Fitting an antibody Fv to a plant cystatin domain-containing protein

This site on a cystatin domain-containing protein from Solanaceae mixes aromatic and aliphatic side chains with acidic and basic ones, across helices, strands and loops. The chemical problem is to cover the oily surface without crowding it, and without cutting polar groups off from water unless they get another partner.

Target sequence: MSDINPFSPEKKPNSAEEQSLWNRHLPRKYLKGEVMWNDDDFMPKDAKKEYIDVFRASYVLYFRQICESDGFDVDIYPGDAKAAIYTPYLEFEKEADMLMELSKHAIDDYNNVETNVHKYKVSSIEKVNYISTESCREYFITIKVDNLTLRTPLQTFQIHAYKGPHGENVVVLCRRKT

Starting antibody: VH: QVQLQESGPGLVKPSETLSLTCTVSGFSLNDYLWHWVRQAPGKGLEWLGVIPVSGPPRYNTPFTSRLTISVDTSKNQFSLKLSSVTAADTAVYYCARSGTTSIDHWGQGTLVTVSS VL: EIVLTQSPDFQSVTPKEKVTITCRASQSVLFFLHWYQQKPDQSPKLLIKHASWLLSGIPSRFSGSGSGTDFTLTINSLEAEDAATYYCQQYNFGLWTFGQGTKLEIK

Folding the sequences together gives this model.
């Protein structure tokens, strides 16, 4: 099993598989927010010395993914530090009905754009990230859709959405992933 | 290259409606957020509102009663209407684009003067 | 409503100096804080997103730091072309807000 040190400029992960392998080096507790974080050092407060390079590397890769994907890709999560704002929703199935409702609403609106000649149907939710404030969450939902017009292979859409203060569906952005 | 170009009258009478259009080239409107931002002479940037193509616009709170942002996807354009204008609405108006939270492309801006 | 307060409002600076501009949010914006440069008679230009991510093509003398409420833009070894007004901008719950701006002049 290879140990990649992403603080080396020449050894950055270059695939989703390599990034996923990076996450496997961290004990589960660091990914679930079960430890205190020291955000100045980009690591858990009582991190063992053997994990220091992994935590620093995880944060660098995490931040790069966030910035390059506008929050939709979080394959490497350094833990519940304040700086790790986009959080992978690993248990999103607990809210699957609500997330599917947001997704269907976004795709229905997308289909109703007059110049769109294709009609899409939500097939599945692939992954979900969220950001939290003290009062609400905003979701970053990656979905697969069927193109009902062309009947082509599944396409990917990215949806930024949340529930409004009165429970309404609010879609900030719905876009095709290119 | 993404290019955004504002167009519309440079002079508007008080109490009338300020109307501007942004023409977008190089990208489809569907995949981004489209903003209007203004800047009064000698003052800072003021965010007015945003619209996704596939949903309702969102406005800065002071403008919710006067501002309308709309999209015409067939022309690859989006528009601003600000009703009941006063001299305080004299500004350079920018159209702009964002992915989600940062504004990464800006038009050249167009000065609109509200005067009798 | 989140208010962004920049400091200083204005600074006269000498080339090659290190310049620091601050932005303080009235409540936490996490790292949804972005920096823009606006040269005289030009449109704003995004320099830094998410507090510290320098966009491609922006000189490495620019850097950003901070999270939560306190943010800093640093120009390490100022150049004459950096004379401009700098704005911070935040996103929170469907709203975008700009700071009042910081004007840098070469002297």
């Amino acid at each position: 099993m290879s140990d990649i040190n992403p603080f080396s400029p020449e050894k950055k992960p270059n695939s989703a598989e390599e990034q996923s392998l990076w996450n496997r080096h961290l004990p589960r507790k660091y990914l679930k927010g079960e430890v205190m974080w020291n955000d100045d050092d980009f690591m858990p407060k009582d991190a063992k010395k053997e994990y220091i390079d992994v935590f620093r590397a995880s944060y660098v890769l995490y931040f790069r993914q966030i910035c390059e994907s506008d929050g939709f890709d979080v394959d490497i999560y350094p833990g519940d530090a304040k700086a790790a704002i986009y959080t992978p929703y690993l248990e999103f199935e607990k809210e699957a009905d609500m997330l599917m409702e947001l997704s269907k609403h976004a795709i229905d609106d997308y289909n109703n754009v007059e110049t769109n000649v294709h009609k899409y149907k939500v097939s599945s939710i692939e992954k979900v990230n969220y950001i939290s404030t003290e009062s609400c969450r905003e979701y970053f939902i990656t979905i697969k859709v069927d193109n009902l017009t062309l009947r082509t292979p599944l396409q990917t859409f990215q949806i930024h959405a949340y529930k409004g203060p009165h429970g309404e569906n609010v879609v900030v952005l719905c876009r095709r992933k290119t | 290259q993404v290019q955004l170009q504002e167009s519309g009258p440079g002079l508007v009478k008080p109490s009338e409606t300020l109307s501007l259009t942004c023409t977008v080239s190089g990208f489809s409107l569907n995949d981004y957020l489209w903003h209007w931002v203004r800047q009064a002479p000698g003052k800072g940037l003021e965010w007015l509102g945003v619209i996704p193509v596939s949903g309702p616009p969102r406005y800065n709170t002071p403008f919710t009663s006067r501002l309308t942002i709309s999209v015409d996807t067939s022309k690859n354009q989006f528009s601003l209407k600000l009703s009941s204008v006063t001299a305080a609405d004299t500004a350079v108006y920018y159209c702009a684009r964002s992915g989600t939270t940062s504004i990464d492309h800006w038009g050249q801006g167009t000065l609109v003067t509200v005067s009798s | 409503e989140i208010v962004l307060t920049q400091s200083p409002d204005f600074q006269s600076v000498t080339p090659k100096e290190k310049v620091t501009i601050t932005c303080r949010a009235s409540q936490s914006v996490l790292f949804f804080l972005h920096w823009y440069q606006q040269k005289p008679d030009q449109s704003p230009k995004l320099l830094i997103k998410h507090a510290s991510w320098l966009l491609s093509g922006i000189p490495s003398r620019f850097s950003g730091s901070g999270s939560g409420t306190d943010f800093t833009l640093t120009i390490n070894s100022l150049e004459a072309e950096d004379a401009a007004t700098y704005y911070c901008q935040q996103y929170n719950f469907g709203l975008w807000t700009f700071g009042q701006g910081t004007k840098l002049e070469i002297k």

All structures and outcomes here come from computation, and none has been measured. Antibody residues carry the prefix H: for the heavy chain or L: for the light chain, while target residues have no prefix. Numbering is sequential along each chain. Each design is made from, and compared with, the best one so far, called the incumbent.

1. H:D31A removes a CDR-H1 carboxylate that forms a salt bridge with the target's R176. Does it damage predicted binding? Prediction: It does; binding suffers, and the starting antibody remains the incumbent. The alanine makes a backbone hydrogen bond with R175, but the salt bridge is gone. A negative charge probably suits this pair of arginines better than a methyl group does.

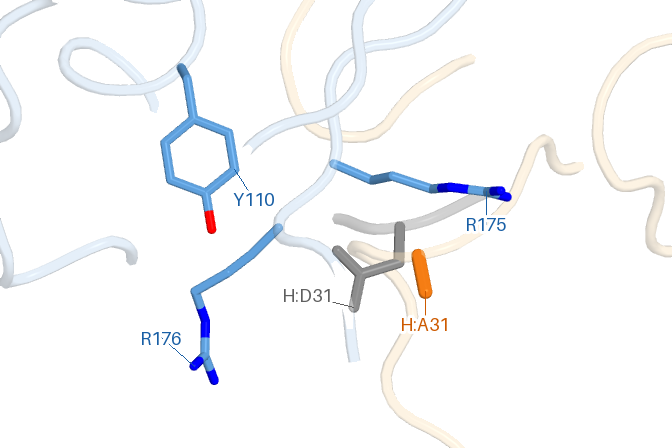
H:D31A beside target Y110, R175 and R176, with the old side chain gray, the new one orange and the target's residues blue. The close-ups each come from a single predicted structure, whose polar contacts are dashed; only those that persist from model to model count as bonds in the text.

2. H:N30S shortens a CDR-H1 residue that hydrogen-bonds to N116 in a target loop. Is this design expected to be a stronger or weaker binder than the incumbent? Prediction: Neither; it is about on par, and asparagine stays. Serine keeps the bond to N116 and also rests against Y110. Either small polar side chain seems able to do this job.

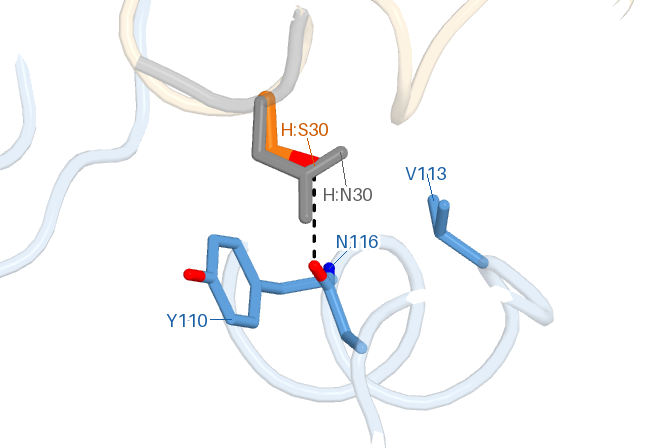
H:N30S with target Y110, V113 and N116.

3. H:L33Y puts a phenol ring in place of a CDR-H1 leucine that lies against the strand residues V172 and L173. How does it look for binding? Prediction: Very poor; binding deteriorates sharply, and the mutation is dropped. The tyrosine cannot be placed reliably, so its contacts are unknown. One plausible reading is that a long, rigid ring does not fit where leucine meets this aliphatic patch.

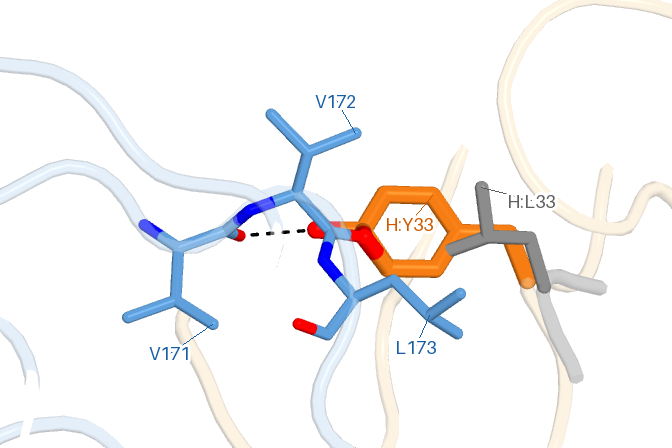
H:L33Y with target V171, V172 and L173.

4. L:F32L trades a CDR-L1 ring, in contact with Y86 and I131, for a smaller branched side chain. How does its computed affinity compare with the incumbent's? Prediction: It outperforms the incumbent and takes its place. Leucine settles against I85 and Y86, and L:H50 gains a hydrogen bond to Y86. Removing the ring may relieve crowding beside this target loop.

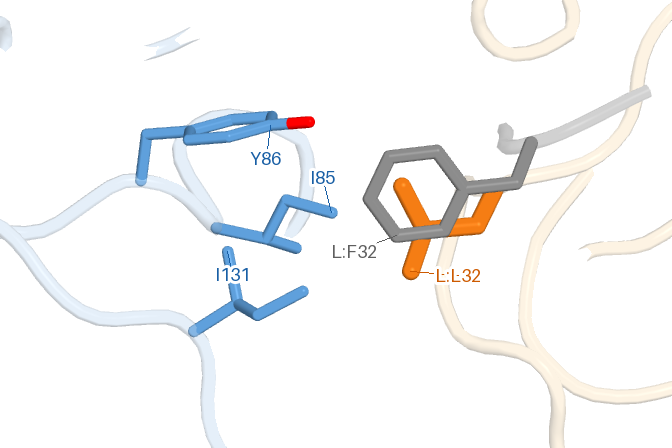
L:F32L with target I85, Y86 and I131.

5. H:D31F replaces the CDR-H1 aspartate, which in the current incumbent only grazes L173, R175 and R176. Does it impair modelled binding? Prediction: Yes, binding is impaired, so aspartate stays. The ring lies against R175 and R176, yet that contact does not pay for the swap. Since a small and a large neutral residue both fall short, the likely asset is charge, which can attract arginines even without a close salt bridge.

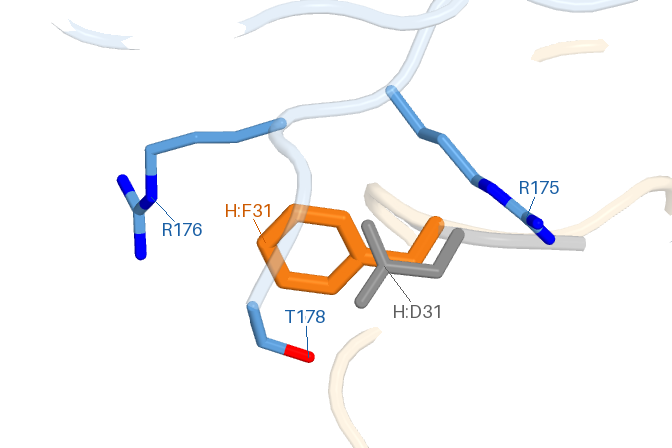
H:D31F with target R175, R176 and T178.

6. L:Y91F deletes the hydroxyl of a CDR-L3 tyrosine that hydrogen-bonds to E138 and presses against E138 and H160. Is it worth synthesizing for tighter binding? Prediction: No, it probably binds far worse, and the incumbent stands. Phenylalanine still touches both strand residues but cannot make the hydrogen bond. This points to the hydroxyl as the key group, perhaps because covering a carboxylate is costly unless it is given a donor.

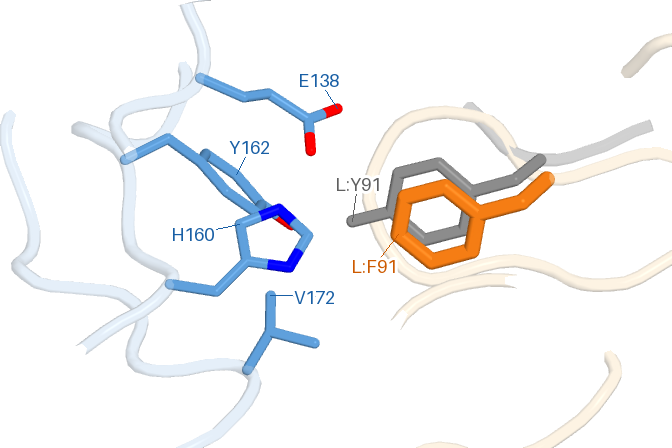
L:Y91F with target E138, H160, Y162 and V172.

7. L:K49Y changes a framework lysine that touches the helix residue C67 and hydrogen-bonds to its backbone. Is predicted binding damaged? Prediction: It isn't; binding is stable, though the mutation is not carried forward. Tyrosine contacts I66 instead. Elsewhere, H:D31 gains a backbone hydrogen bond with R175, L:F31 reaches D41 and L:H50 reaches I85, while L:H50 loses its bond to Y86 and L:W53 leaves C67. The gains and losses may roughly cancel.

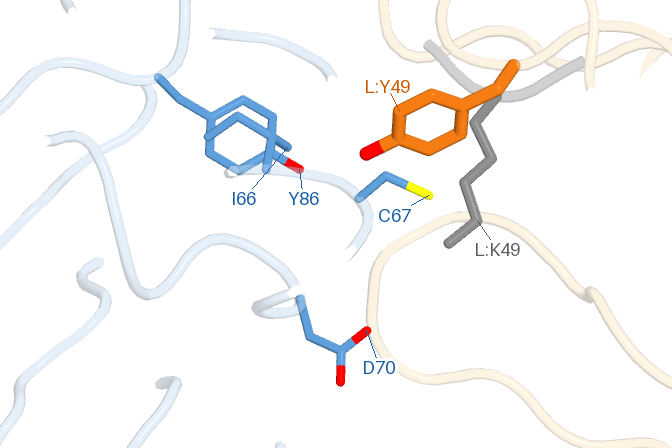
L:K49Y with target I66, C67, D70 and Y86.

8. L:L54K places a positive charge in CDR-L2, where leucine has no lasting contact with the target. Is the modelled binder stronger or weaker for it? Prediction: Neither; it is about level with the incumbent, which stays. Lysine finds no steady partner either, which probably explains why so different a side chain matters so little.

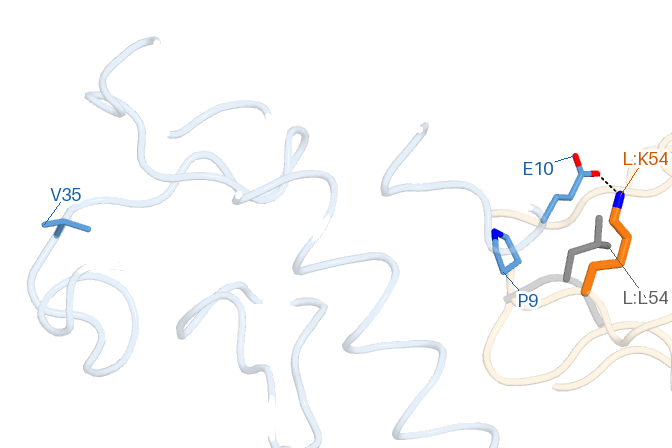
L:L54K with target P9, E10 and V35.

9. H:S54I swaps a small CDR-H2 serine, which sits against the helix residue Y110, for a branched hydrocarbon. What is the outlook for binding? Prediction: Poor; binding deteriorates, and serine is retained. Isoleucine touches D109, Y110 and C174, so wider contact is not enough. It may shield the D109 carboxylate from water while offering no polar group in return.

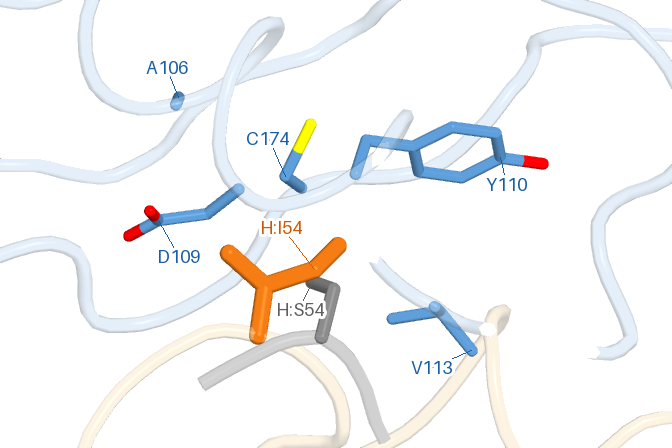
H:S54I with target D109, Y110, V113 and C174.

10. L:L32S puts a small polar residue in place of the CDR-L1 leucine that meets I85 and Y86. How does its expected affinity compare with the incumbent's? Prediction: It matches closely, and leucine stays. Serine only brushes Y86, and the hydrogen bond from L:H50 to Y86 disappears. The earlier gain at this position therefore seems to owe more to removing phenylalanine than to leucine's packing or to that bond.

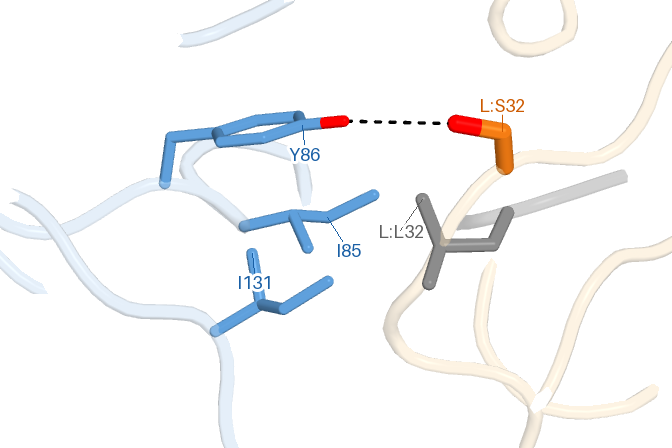
L:L32S with target I85, Y86 and I131.

11. H:G99K adds a long, basic side chain in CDR-H3, where glycine makes only glancing contact with D70 and L173. Does it impair predicted binding? Prediction: No; binding is left intact, and the incumbent is unchanged. Lysine lies against D70 without forming a salt bridge, and L:H50 loses its bond to Y86. Simply bringing opposite charges together appears to earn little here.

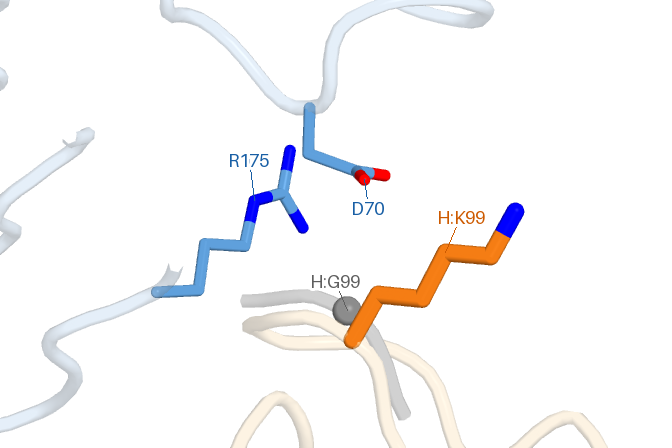
H:G99K with target D70 and R175.

12. L:W96Y exchanges one aromatic residue for another in CDR-L3, where tryptophan makes no persistent target contact. Would it be worth making in pursuit of tighter binding? Prediction: Probably not; binding looks unchanged, so tryptophan remains. Tyrosine also lacks a steady contact, although L:Y91 gains a hydrogen bond to H160. That extra bond brings no evident benefit, and the contacts do not say why.

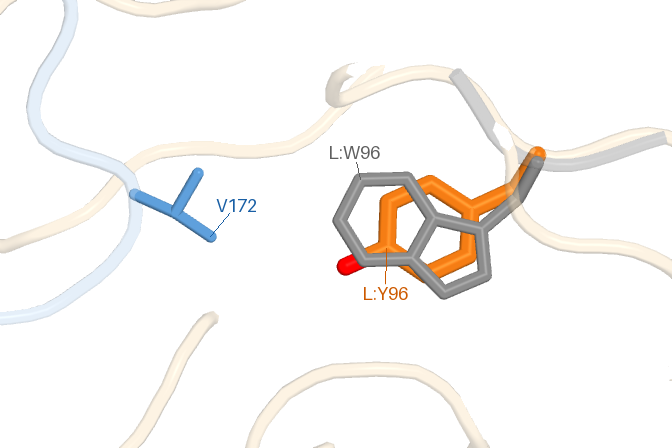
L:W96Y with target V172.

13. L:A51S adds a hydroxyl to a CDR-L2 alanine that has no regular partner on the target. Does this harm computed binding? Prediction: It doesn't; binding holds steady, and the incumbent is kept. Serine likewise stays clear of the target, so the hydroxyl presumably has nothing to gain or disturb at the interface.

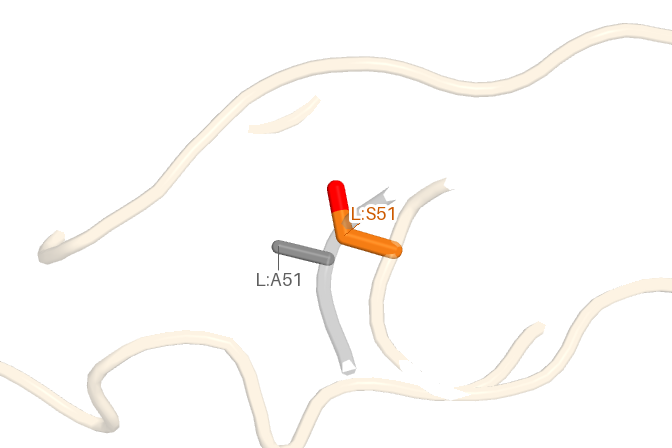
L:A51S, with no target residue near enough to be drawn.

14. L:F31I replaces a CDR-L1 ring that rests on the loop residues K82, A83 and I85. Is this design predicted to bind more strongly or more weakly than the incumbent? Prediction: More strongly; it becomes the incumbent, with L:F32L still in place. Isoleucine keeps A83 and I85 and exchanges K82 for the helix residue F63. A compact, branched side chain may fit this hydrophobic cluster better than a flat ring.

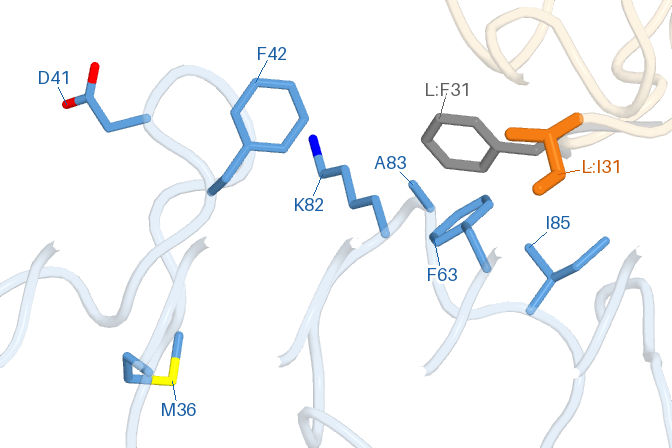
L:F31I with target residues including F63, K82, A83 and I85.

15. H:P52L substitutes leucine for a CDR-H2 proline that scarcely reaches V172. How does binding look now? Prediction: Promising; binding improves, and the mutation joins the incumbent. Leucine packs against L173, while H:L33 gives up its contact with L173 and H:T100 loses F140. The longer side chain may cover the aliphatic strand more effectively, though releasing proline's constraint on the backbone could also contribute.

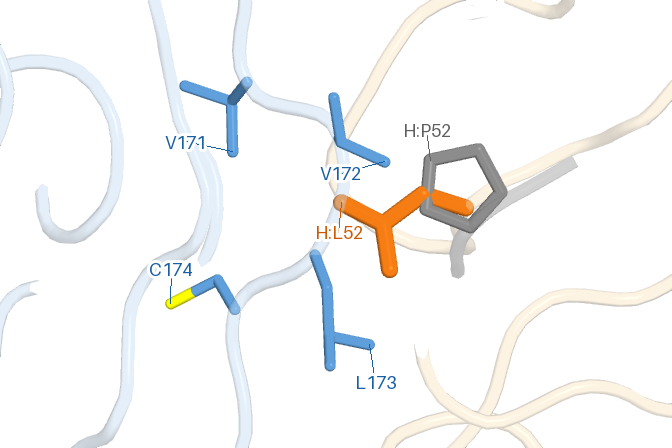
H:P52L with target V171, V172, L173 and C174.

16. L:F93M puts a flexible thioether in CDR-L3, where phenylalanine contacts C136, E138 and Y162 and makes backbone hydrogen bonds with E138 and Y162. Where does its modelled affinity stand against the incumbent's? Prediction: The two match closely, and phenylalanine stays. Methionine touches S135, C136 and Y162 and preserves the backbone bonds. Those bonds, together with a sizeable nonpolar side chain, may matter more than aromaticity.

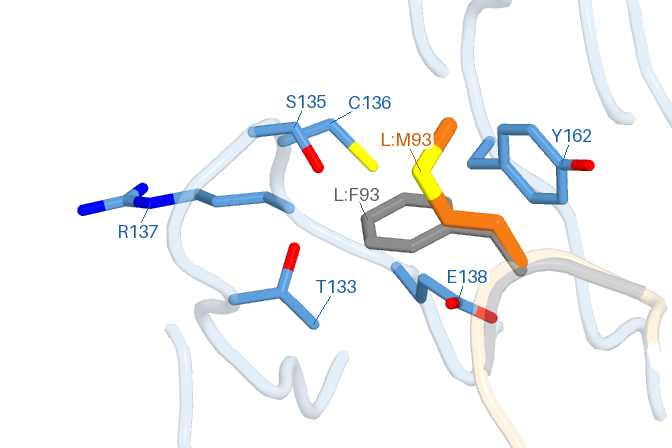
L:F93M with target S135, C136, E138 and Y162.

17. H:S28P introduces a rigid proline in CDR-H1, where serine has no sustained contact with the target. Is binding expected to be impaired? Prediction: No; it is left intact, and the incumbent stays. Proline does not engage the target either, and the loop apparently tolerates the restriction without profiting from it.

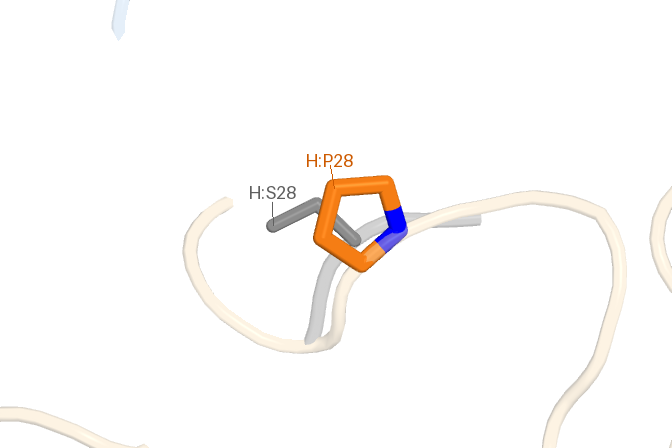
H:S28P, with no target residue close enough to show.

The best design overall is L:F32L + L:F31I + H:P52L. It is predicted to bind far better than the starting antibody, and its interface is modelled with confidence.

Final sequences: VH: QVQLQESGPGLVKPSETLSLTCTVSGFSLNDYLWHWVRQAPGKGLEWLGVILVSGPPRYNTPFTSRLTISVDTSKNQFSLKLSSVTAADTAVYYCARSGTTSIDHWGQGTLVTVSS VL: EIVLTQSPDFQSVTPKEKVTITCRASQSVLILLHWYQQKPDQSPKLLIKHASWLLSGIPSRFSGSGSGTDFTLTINSLEAEDAATYYCQQYNFGLWTFGQGTKLEIK

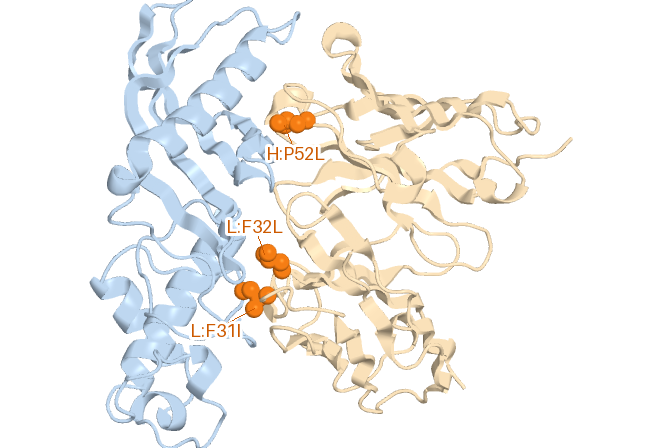
The whole final complex, with the target pale blue, the binder pale orange and the side chains changed by L:F32L + L:F31I + H:P52L shown as orange spheres.

What does this target want from a binder? On its hydrophobic patches, the predictions favor medium-sized aliphatic side chains. In the final complex, L:I31 meets I85, L:L32 covers I85 and Y86, and H:L33 and H:L52 lie on V172 and L173 respectively. Serine does about as well as L:L32, so avoiding bulk seems to be the main need there.

At the polar positions, the predictions favor specific partners: above all the hydroxyl of L:Y91 for E138, then an acid at H:D31 near R175 and R176, and a small polar residue at H:S54 beside D109 and Y110. The bond from H:N30 to N116 can also come from serine, and L:F93 can be methionine with its backbone bonds preserved. L:K49 engages C67 and D70 but tolerates tyrosine. The rest of the interface includes L:H50 and L:W53 around F63 and C67, L:L30 on I85, H:V53 on V113, H:T73 on T115, and H:T100 on D70 and H160; their preferences remain untested.

The predictions argue most strongly against tyrosine in place of H:L33 and against removing the L:Y91 hydroxyl. They also disfavor nonpolar replacements for H:D31 and isoleucine in place of H:S54. Mutations away from the contact surface leave predicted binding about where it is, and an added contact is no guarantee of a gain: the side chain's size and polarity appear to count for more.